# Workshop: Nanobody Substitutions Against a SocA-like Panacea Domain Protein

The target is the antitoxin SocA-like Panacea domain-containing protein from Pseudomonadota.

Target sequence, numbered sequentially: MFTARKVAQMAAVFAKAQGGTINVLKLVKLLYLADREALSRHGFPISFDNVVAMPHGPVLSRTLDLINGFVDGPRGAQWDEWIGDREDHNVTLRRDFSRADLDELSDTDLEVINDVNSQFGKWDQWTLRNYTHDLKEWRDPSGSRVAIPDEEILIALGRDAKEAAALAQEIQTQRDFDRVLSSL

Starting nanobody (VHH), numbered the same way: QVQLQESGGGLVQAGGSLRLSCAASGTTLYFNGAGWYRQAPGKERELVAGISSFGYANYADSVKGRFTISRDNAKNTVYLQMNSLKPEDTAVYYCAVFRRTEDGYGNYEPYWGQGTQVTVSS

Folding the sequences together gives this model.
């Protein structure tokens, strides 16, 4: 299930690894690559956010809105507990934290995030952007945001078509879960 | 074809406990999510608790800390453990499961049980 609090904690781990301030484009790419790595290893993402193609590569759609300050109310407040407002293409970690404070992240989630940081954390934002342009699931969009289905990401990661389709259905149901429950 | 059978309801005094079960049968039932709903006389049906295939649970505020939803995939059964019961928990409790339609792109198909009465006396 997607929550603003969970993605805020994911962002906080990356921001702390950068010394407390991180470039927004870099953060956006690291968050996508963390979800992509979880899909590769486990067949499901960390955030359960929707993935969209943008001119600068794939992004987590709802998380981008949080980073840019476009989300008000309880979700915006959950994000703001951890990550400060965007300034000069950067965001800052608002609070320090221990492992115990990261109550939205499993040990498995953190293992993926830390491995992504080990592999990509020293890359600059443009190197990361160019890398994500080479991923098989990304196509240059004609609009501002074009959906990238989970099935296409899973196929790009090497899963066969039947497995990718089945996993994508489970992932989409998890995203829709609260809405479907409340509609019954 | 899909049939849900609720059990475990009954009469209990305030402060007591009940465990509801919802057994799914009738074929290779595959569901992406399940929930417990309740309807008291003169009121609309309301969500009590839900559980996803990944184990994420959602609870109504009125039952948080008192009720626990769980599922046993091997038995194709969903449970609702109800502790510290109050008279206002009195209702018919319904199990629902849902799955994403294979042909109806983006739609979900619900299946409902018949309901089980829970009565909490003061």

No assay stands behind these pages: the structures and the effects on binding are all predicted by a model.

## 1. R100I and Y108F

Problem: The starting design is the first running best. Two CDR3 residues change. R100 forms a salt bridge with target D176 and packs against target Q172. Y108 hydrogen-bonds to D176 and rests on target T173, D176 and V180. Would the R100I, Y108F mutant outcompete the running best for the target?

Solution: No, plausibly it would lose, by a plain margin. The modelled binder settles in a different place, with I100 against target L64, N68 and F70, and F108 against target R86. A likely reason is that both substitutions remove polar groups that engaged the acidic D176. The pair was tried together, so the blame cannot be divided.

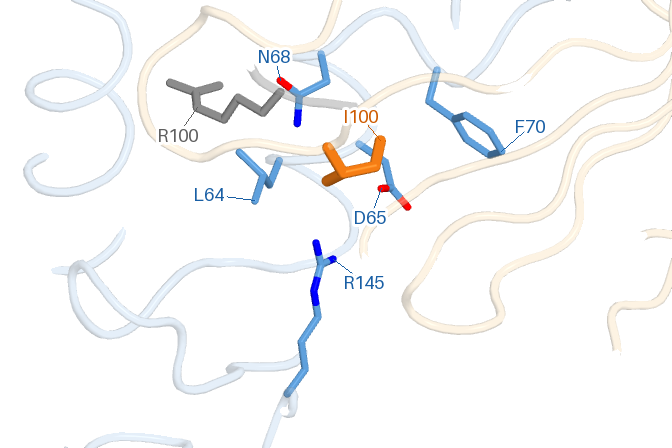
Close-up of R100I near target L64, N68 and F70, with the old side chain gray, the new one orange, the target's residues blue, and the old binder laid onto the new pose. Dashes in these pictures mark polar contacts in a single prediction; only those that persist from model to model count as bonds in the text.

## 2. F98L and R100K

Problem: The starting design is still the running best. In CDR3, F98 packs against target F177, V180 and L181, while R100 holds its salt bridge with D176 and its contact with Q172. Verdict on F98L with R100K?

Solution: Detrimental, and the predicted loss is large. The model finds no dependable placement for this mutant, so no new contacts can be described. K100 keeps the positive charge, which makes the loss of the aromatic ring at 98 the likelier problem, though the pair does not prove it.

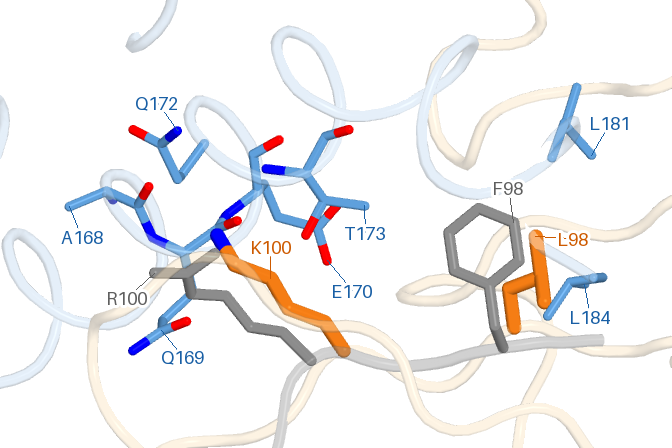
Close-up of F98L and R100K near target Q172, T173 and L181, with the mutant laid onto the earlier design's pose.

## 3. Y56W and A96G

Problem: Y56, in CDR2, packs on target M1, F177 and D178 and hydrogen-bonds to D178. A96, in CDR3, only grazes target L184. Both change on the unchanged running best. May I ask you to tell me whether the Y56W, A96G mutant binds the target less or more avidly?

Solution: Much less avidly, by prediction. W56 now packs on target Q174 alone, and G96 keeps no lasting contact. F98 gains L184, but Y30 loses both its hydrogen bond to target E170 and its packing there. Contacts thin out in several places, yet they do not show which substitution costs more.

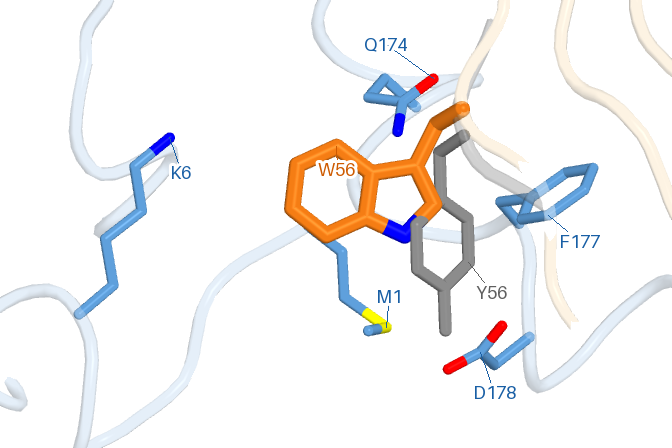
Close-up of Y56W near target M1, Q174, F177 and D178.

## 4. I51V and Y56R

Problem: The starting design remains the running best. I51, in CDR2, barely reaches target F177. Y56 again offers its packing on M1, F177 and D178 and its hydrogen bond to D178. Does I51V with Y56R improve complementarity at the interface with the target?

Solution: No, predicted binding worsens greatly. The model cannot place this mutant reliably. An arginine near the acidic D178 might look attractive on charge alone, so the known contacts leave the result unexplained.

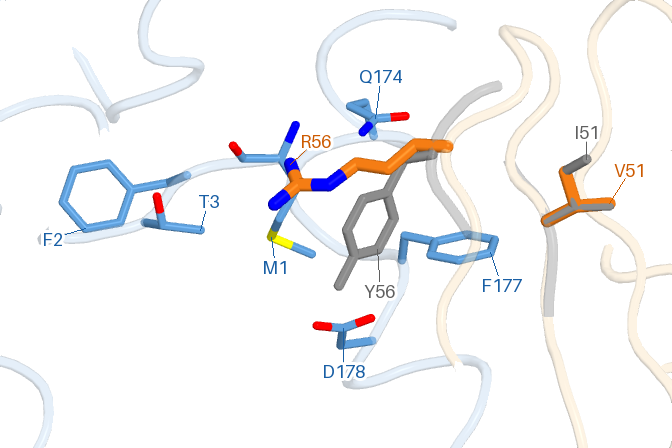
Close-up of Y56R and I51V near target M1, Q174, F177 and D178, with the mutant laid onto the earlier design's pose.

## 5. Y108K and P110F

Problem: Two CDR3 residues change on the same running best. Y108 packs on T173, D176 and V180 and hydrogen-bonds to D176. P110 packs on L184. Would the Y108K, P110F mutant outcompete the running best for the target?

Solution: No, plausibly it would lose heavily. Again the model gives no trustworthy pose. K108 could in principle pair with D176, but it lacks the aromatic ring that lay against V180, which may matter. P110F could be equally responsible.

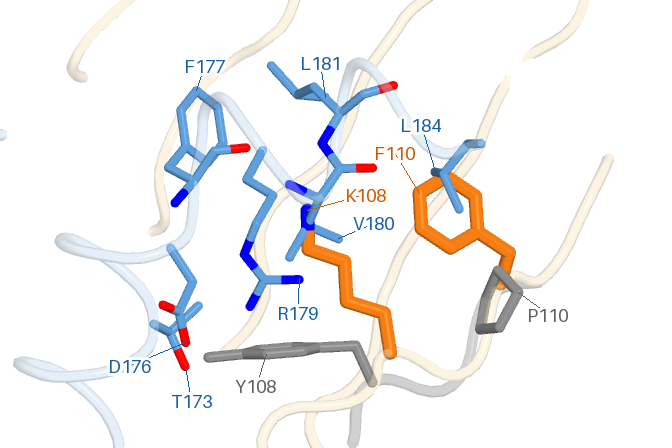
Close-up of Y108K and P110F near target D176, V180 and L184, with the mutant laid onto the earlier design's pose.

## 6. N32D and Y56V

Problem: N32, in CDR1, hydrogen-bonds to target E170 and packs on T173. Y56 makes the contacts with M1, F177 and D178 already described. Both change on the starting design. Verdict on N32D with Y56V?

Solution: Beneficial, by prediction, and the mutant becomes the running best. V56 packs on target F44 and Q174, and F54 gains T173. D32 holds no steady contact, Y30 lets go of E170, and R100 leaves Q172. Two like-charge pairs also appear: D61 near target E104, and K64 near target R5. A small nonpolar side chain at 56 plausibly suits F44, but the pair does not isolate its share of the gain.

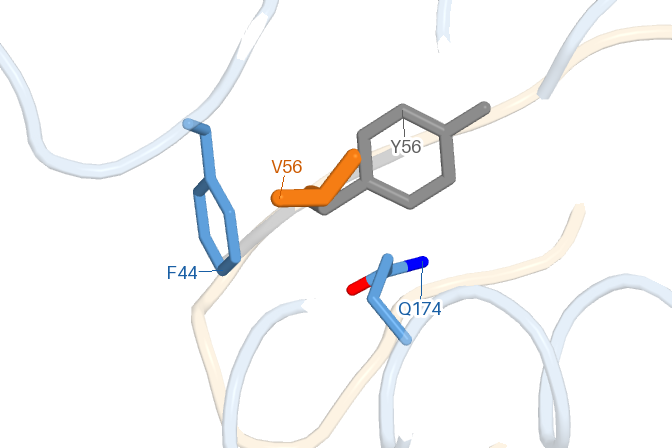
Close-up of Y56V near target F44 and Q174, with the old binder laid onto the new pose.

## 7. G50N and S52T

Problem: The running best now carries D32 and V56. In its CDR2, G50 just brushes L181, while S52 hydrogen-bonds to Q174 and packs on F177. May I ask you to tell me whether the G50N, S52T mutant binds the target less or more avidly?

Solution: Far less avidly, the model expects, and it offers no reliable pose. N50 adds a side chain where glycine has none, so crowding near L181 is a reasonable suspicion. S52T keeps a hydroxyl but adds bulk too, and the two effects are not separated.

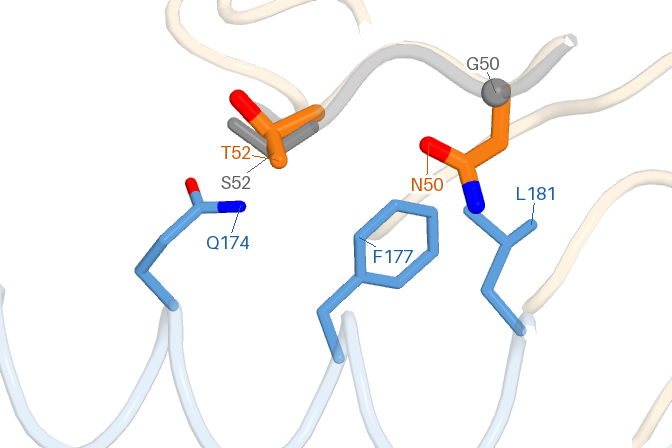
Close-up of S52T and G50N near target Q174, F177 and L181, with the mutant laid onto the earlier design's pose.

## 8. I51L and V56I

Problem: Both substitutions are in CDR2 and keep nonpolar character. I51 grazes F177, and V56 packs on F44 and Q174. Does I51L with V56I improve complementarity at the interface with the target?

Solution: Yes, predicted binding improves, and L51 and I56 join D32 in the running best. The listed contacts hardly move: L51 still grazes F177, and I56 still packs on F44 and Q174. The slightly larger I56 may cover more nonpolar surface, but the contacts alone do not explain the gain.

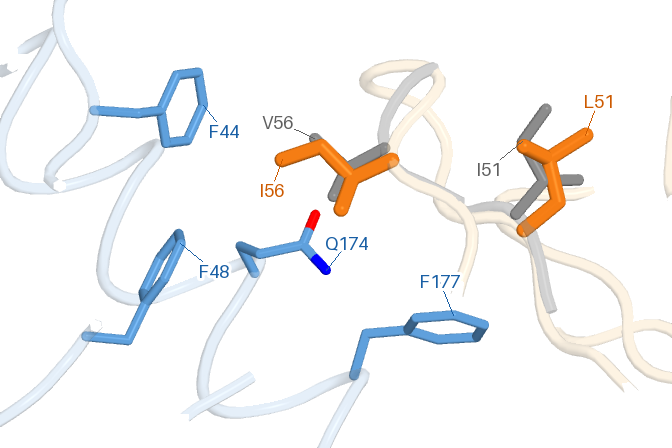
Close-up of V56I and I51L near target F44, Q174 and F177.

## 9. G50I and F98N

Problem: On the new running best, G50 lightly touches L181, and F98 packs on F177, V180, L181 and L184. Would the G50I, F98N mutant outcompete the running best for the target?

Solution: No, plausibly it would lose by a wide margin, and its modelled placement is unreliable. N98 puts a polar group where an aromatic ring met mostly nonpolar residues, a likely mismatch. I50 may add to the harm.

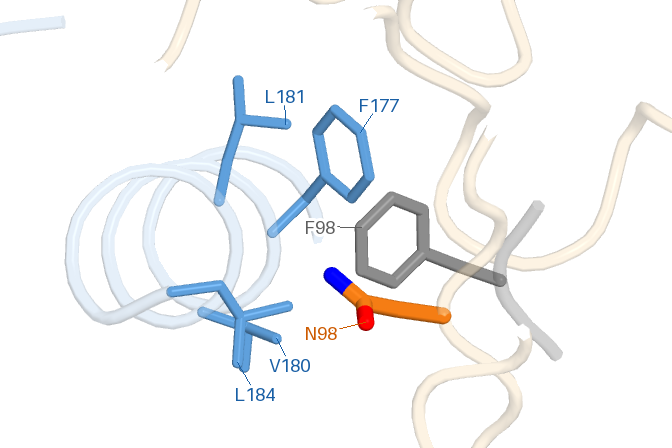
Close-up of F98N near target F177, V180, L181 and L184, with the mutant laid onto the earlier design's pose.

## 10. A34Y and F54L

Problem: The running best is unchanged. A34, in CDR1, skims F177 and L181. F54, in CDR2, packs on F44, E170, T173 and Q174. Verdict on A34Y with F54L?

Solution: Detrimental, by prediction, to a plain rather than extreme degree. Y34 still only skims the same two residues. L54 keeps E170 and Q174 but loses F44 and T173, while I56 gains target F48. The smaller, nonaromatic leucine probably covers less of the target, although A34Y may contribute.

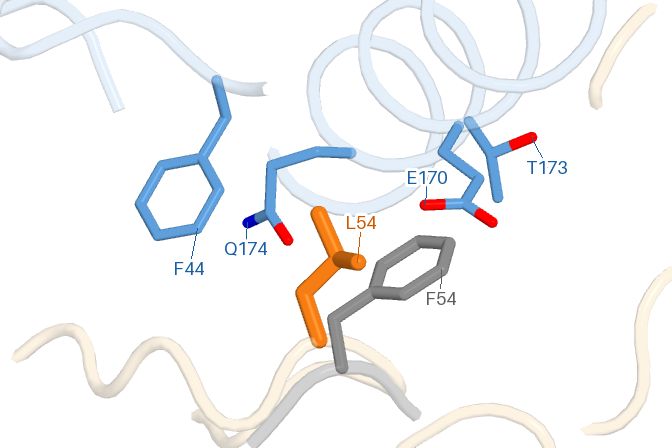
Close-up of F54L near target F44, E170, T173 and Q174.

## 11. G35V and F98L

Problem: G35, in CDR1, comes only just within reach of L181. F98 has its four contacts: F177, V180, L181 and L184. Both change on the same running best. May I ask you to tell me whether the G35V, F98L mutant binds the target less or more avidly?

Solution: Much less avidly, by prediction. V35 now packs on L181, but L98 keeps only F177 and L184. N58 gains L181 and R100 regains a salt bridge with D176, while P110 and W112 both lose L184. Leucine's lack of an aromatic ring may weaken the nonpolar packing, though G35V clouds the comparison.

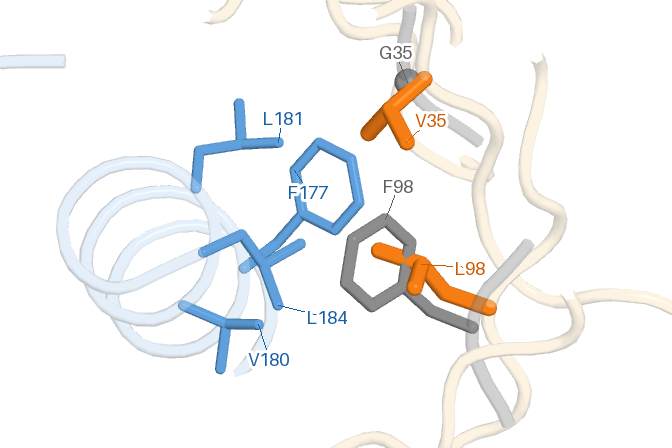
Close-up of F98L and G35V near target F177, V180, L181 and L184.

## 12. S52G and F54W

Problem: In CDR2 of the running best, S52 hydrogen-bonds to Q174 and packs on F177, and F54 packs on F44, E170, T173 and Q174. Does S52G with F54W improve complementarity at the interface with the target?

Solution: No, predicted binding worsens sharply. W54 is well occupied, packing on F44, F48, E170, I171 and Q174 and hydrogen-bonding to E170. G52 merely grazes Q174 and F177, and I56 loses F44. Glycine has no side-chain hydroxyl to bond with Q174, which may be part of the cost; the pair leaves this unproven.

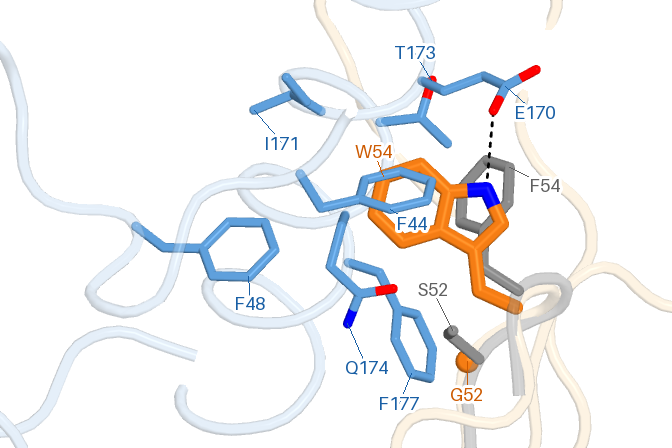
Close-up of F54W and S52G near target F44, E170, Q174 and F177.

## 13. G50L and N58R

Problem: The running best still has G50 at the edge of L181. Its N58, also in CDR2, packs on M1 and hydrogen-bonds to D178. Would the G50L, N58R mutant outcompete the running best for the target?

Solution: No, plausibly it would lose badly, with no pose to rely on. R58 would carry a charge opposite to that of D178, so charge does not explain the loss. Added bulk at 50 is a plausible cause, but not an isolated one.

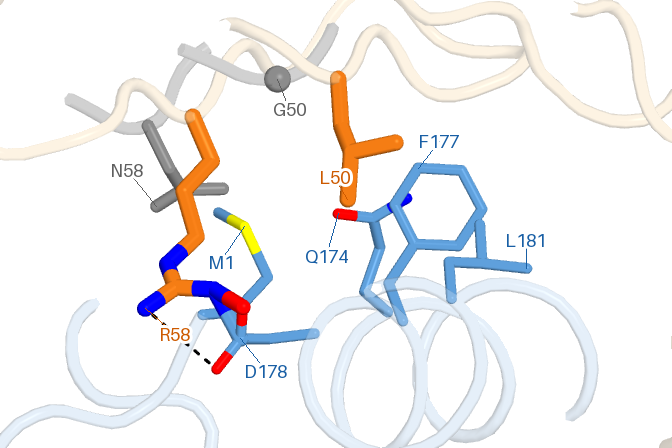
Close-up of N58R and G50L near target M1, D178 and L181.

## 14. G50L and R100G

Problem: G50L is now paired with a CDR3 change on the same running best, where R100 hydrogen-bonds to T173 and packs on it. Verdict on G50L with R100G?

Solution: Detrimental, with a large predicted loss and no dependable pose. G100 has no side chain to reach T173, which may remove useful support. L50 is an equally open suspect.

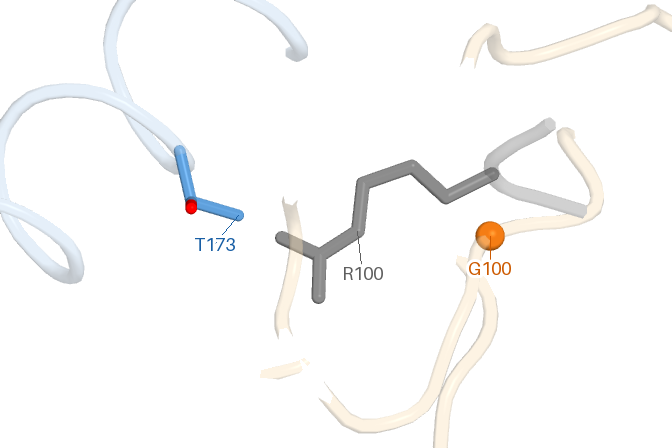
Close-up of R100G near target T173, with the mutant laid onto the earlier design's pose.

## 15. L51P and S52V

Problem: Neighbouring CDR2 residues change on the running best. L51 grazes F177, while S52 hydrogen-bonds to Q174 and packs on F177. May I ask you to tell me whether the L51P, S52V mutant binds the target less or more avidly?

Solution: Far less avidly, the model predicts. The binder shifts to a different pose, and neither P51 nor V52 keeps a steady contact. Valine's side chain cannot hydrogen-bond to Q174 as serine does, a possible factor, but proline's rigidity could matter as well.

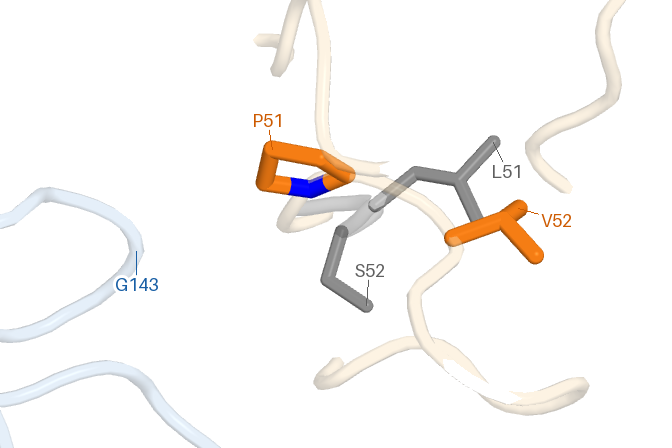
Close-up of S52V and L51P near target G143, with the old binder laid onto the new pose.

## The overall best and what this target wants

The overall best is the mutant from section 8. It differs from the start by N32D, I51L and Y56I, and is predicted to bind better than the starting design.

Final sequence: QVQLQESGGGLVQAGGSLRLSCAASGTTLYFDGAGWYRQAPGKERELVAGLSSFGIANYADSVKGRFTISRDNAKNTVYLQMNSLKPEDTAVYYCAVFRRTEDGYGNYEPYWGQGTQVTVSS

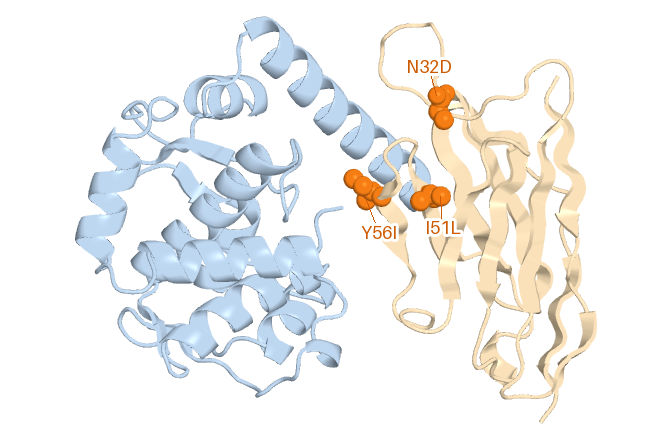
The whole final complex, with the target pale blue, the binder pale orange, and the side chains that differ from the start shown as orange spheres.

The predictions favor an aromatic, nonpolar core. F98 sits against target F177, V180, L181 and L184, and every mutant replacing it with leucine or asparagine fares far worse, always with a partner substitution. F54 covers F44, E170, T173 and Q174. Leucine there accompanies a plain loss and tryptophan a large one, so phenylalanine is the safest choice.

At 56, a compact nonpolar side chain facing F44 and Q174 is favored: valine and then isoleucine appear in the two improved mutants, while tryptophan and arginine appear in losing ones. At 52, serine's small hydroxyl side chain suits Q174 and F177; threonine, glycine and valine all accompany large losses. G50 is best left alone, since asparagine, isoleucine and leucine there all occur in far worse mutants, perhaps through crowding.

In CDR3, the predictions favor keeping R100 and Y108 near T173, D176 and V180, and P110 against L184, though paired changes blur each one's share. Y37, L47 and W112 also support the L181 and L184 end, but were never varied. The final model still places D61 near the like-charged E104, a possible weakness that remains untested.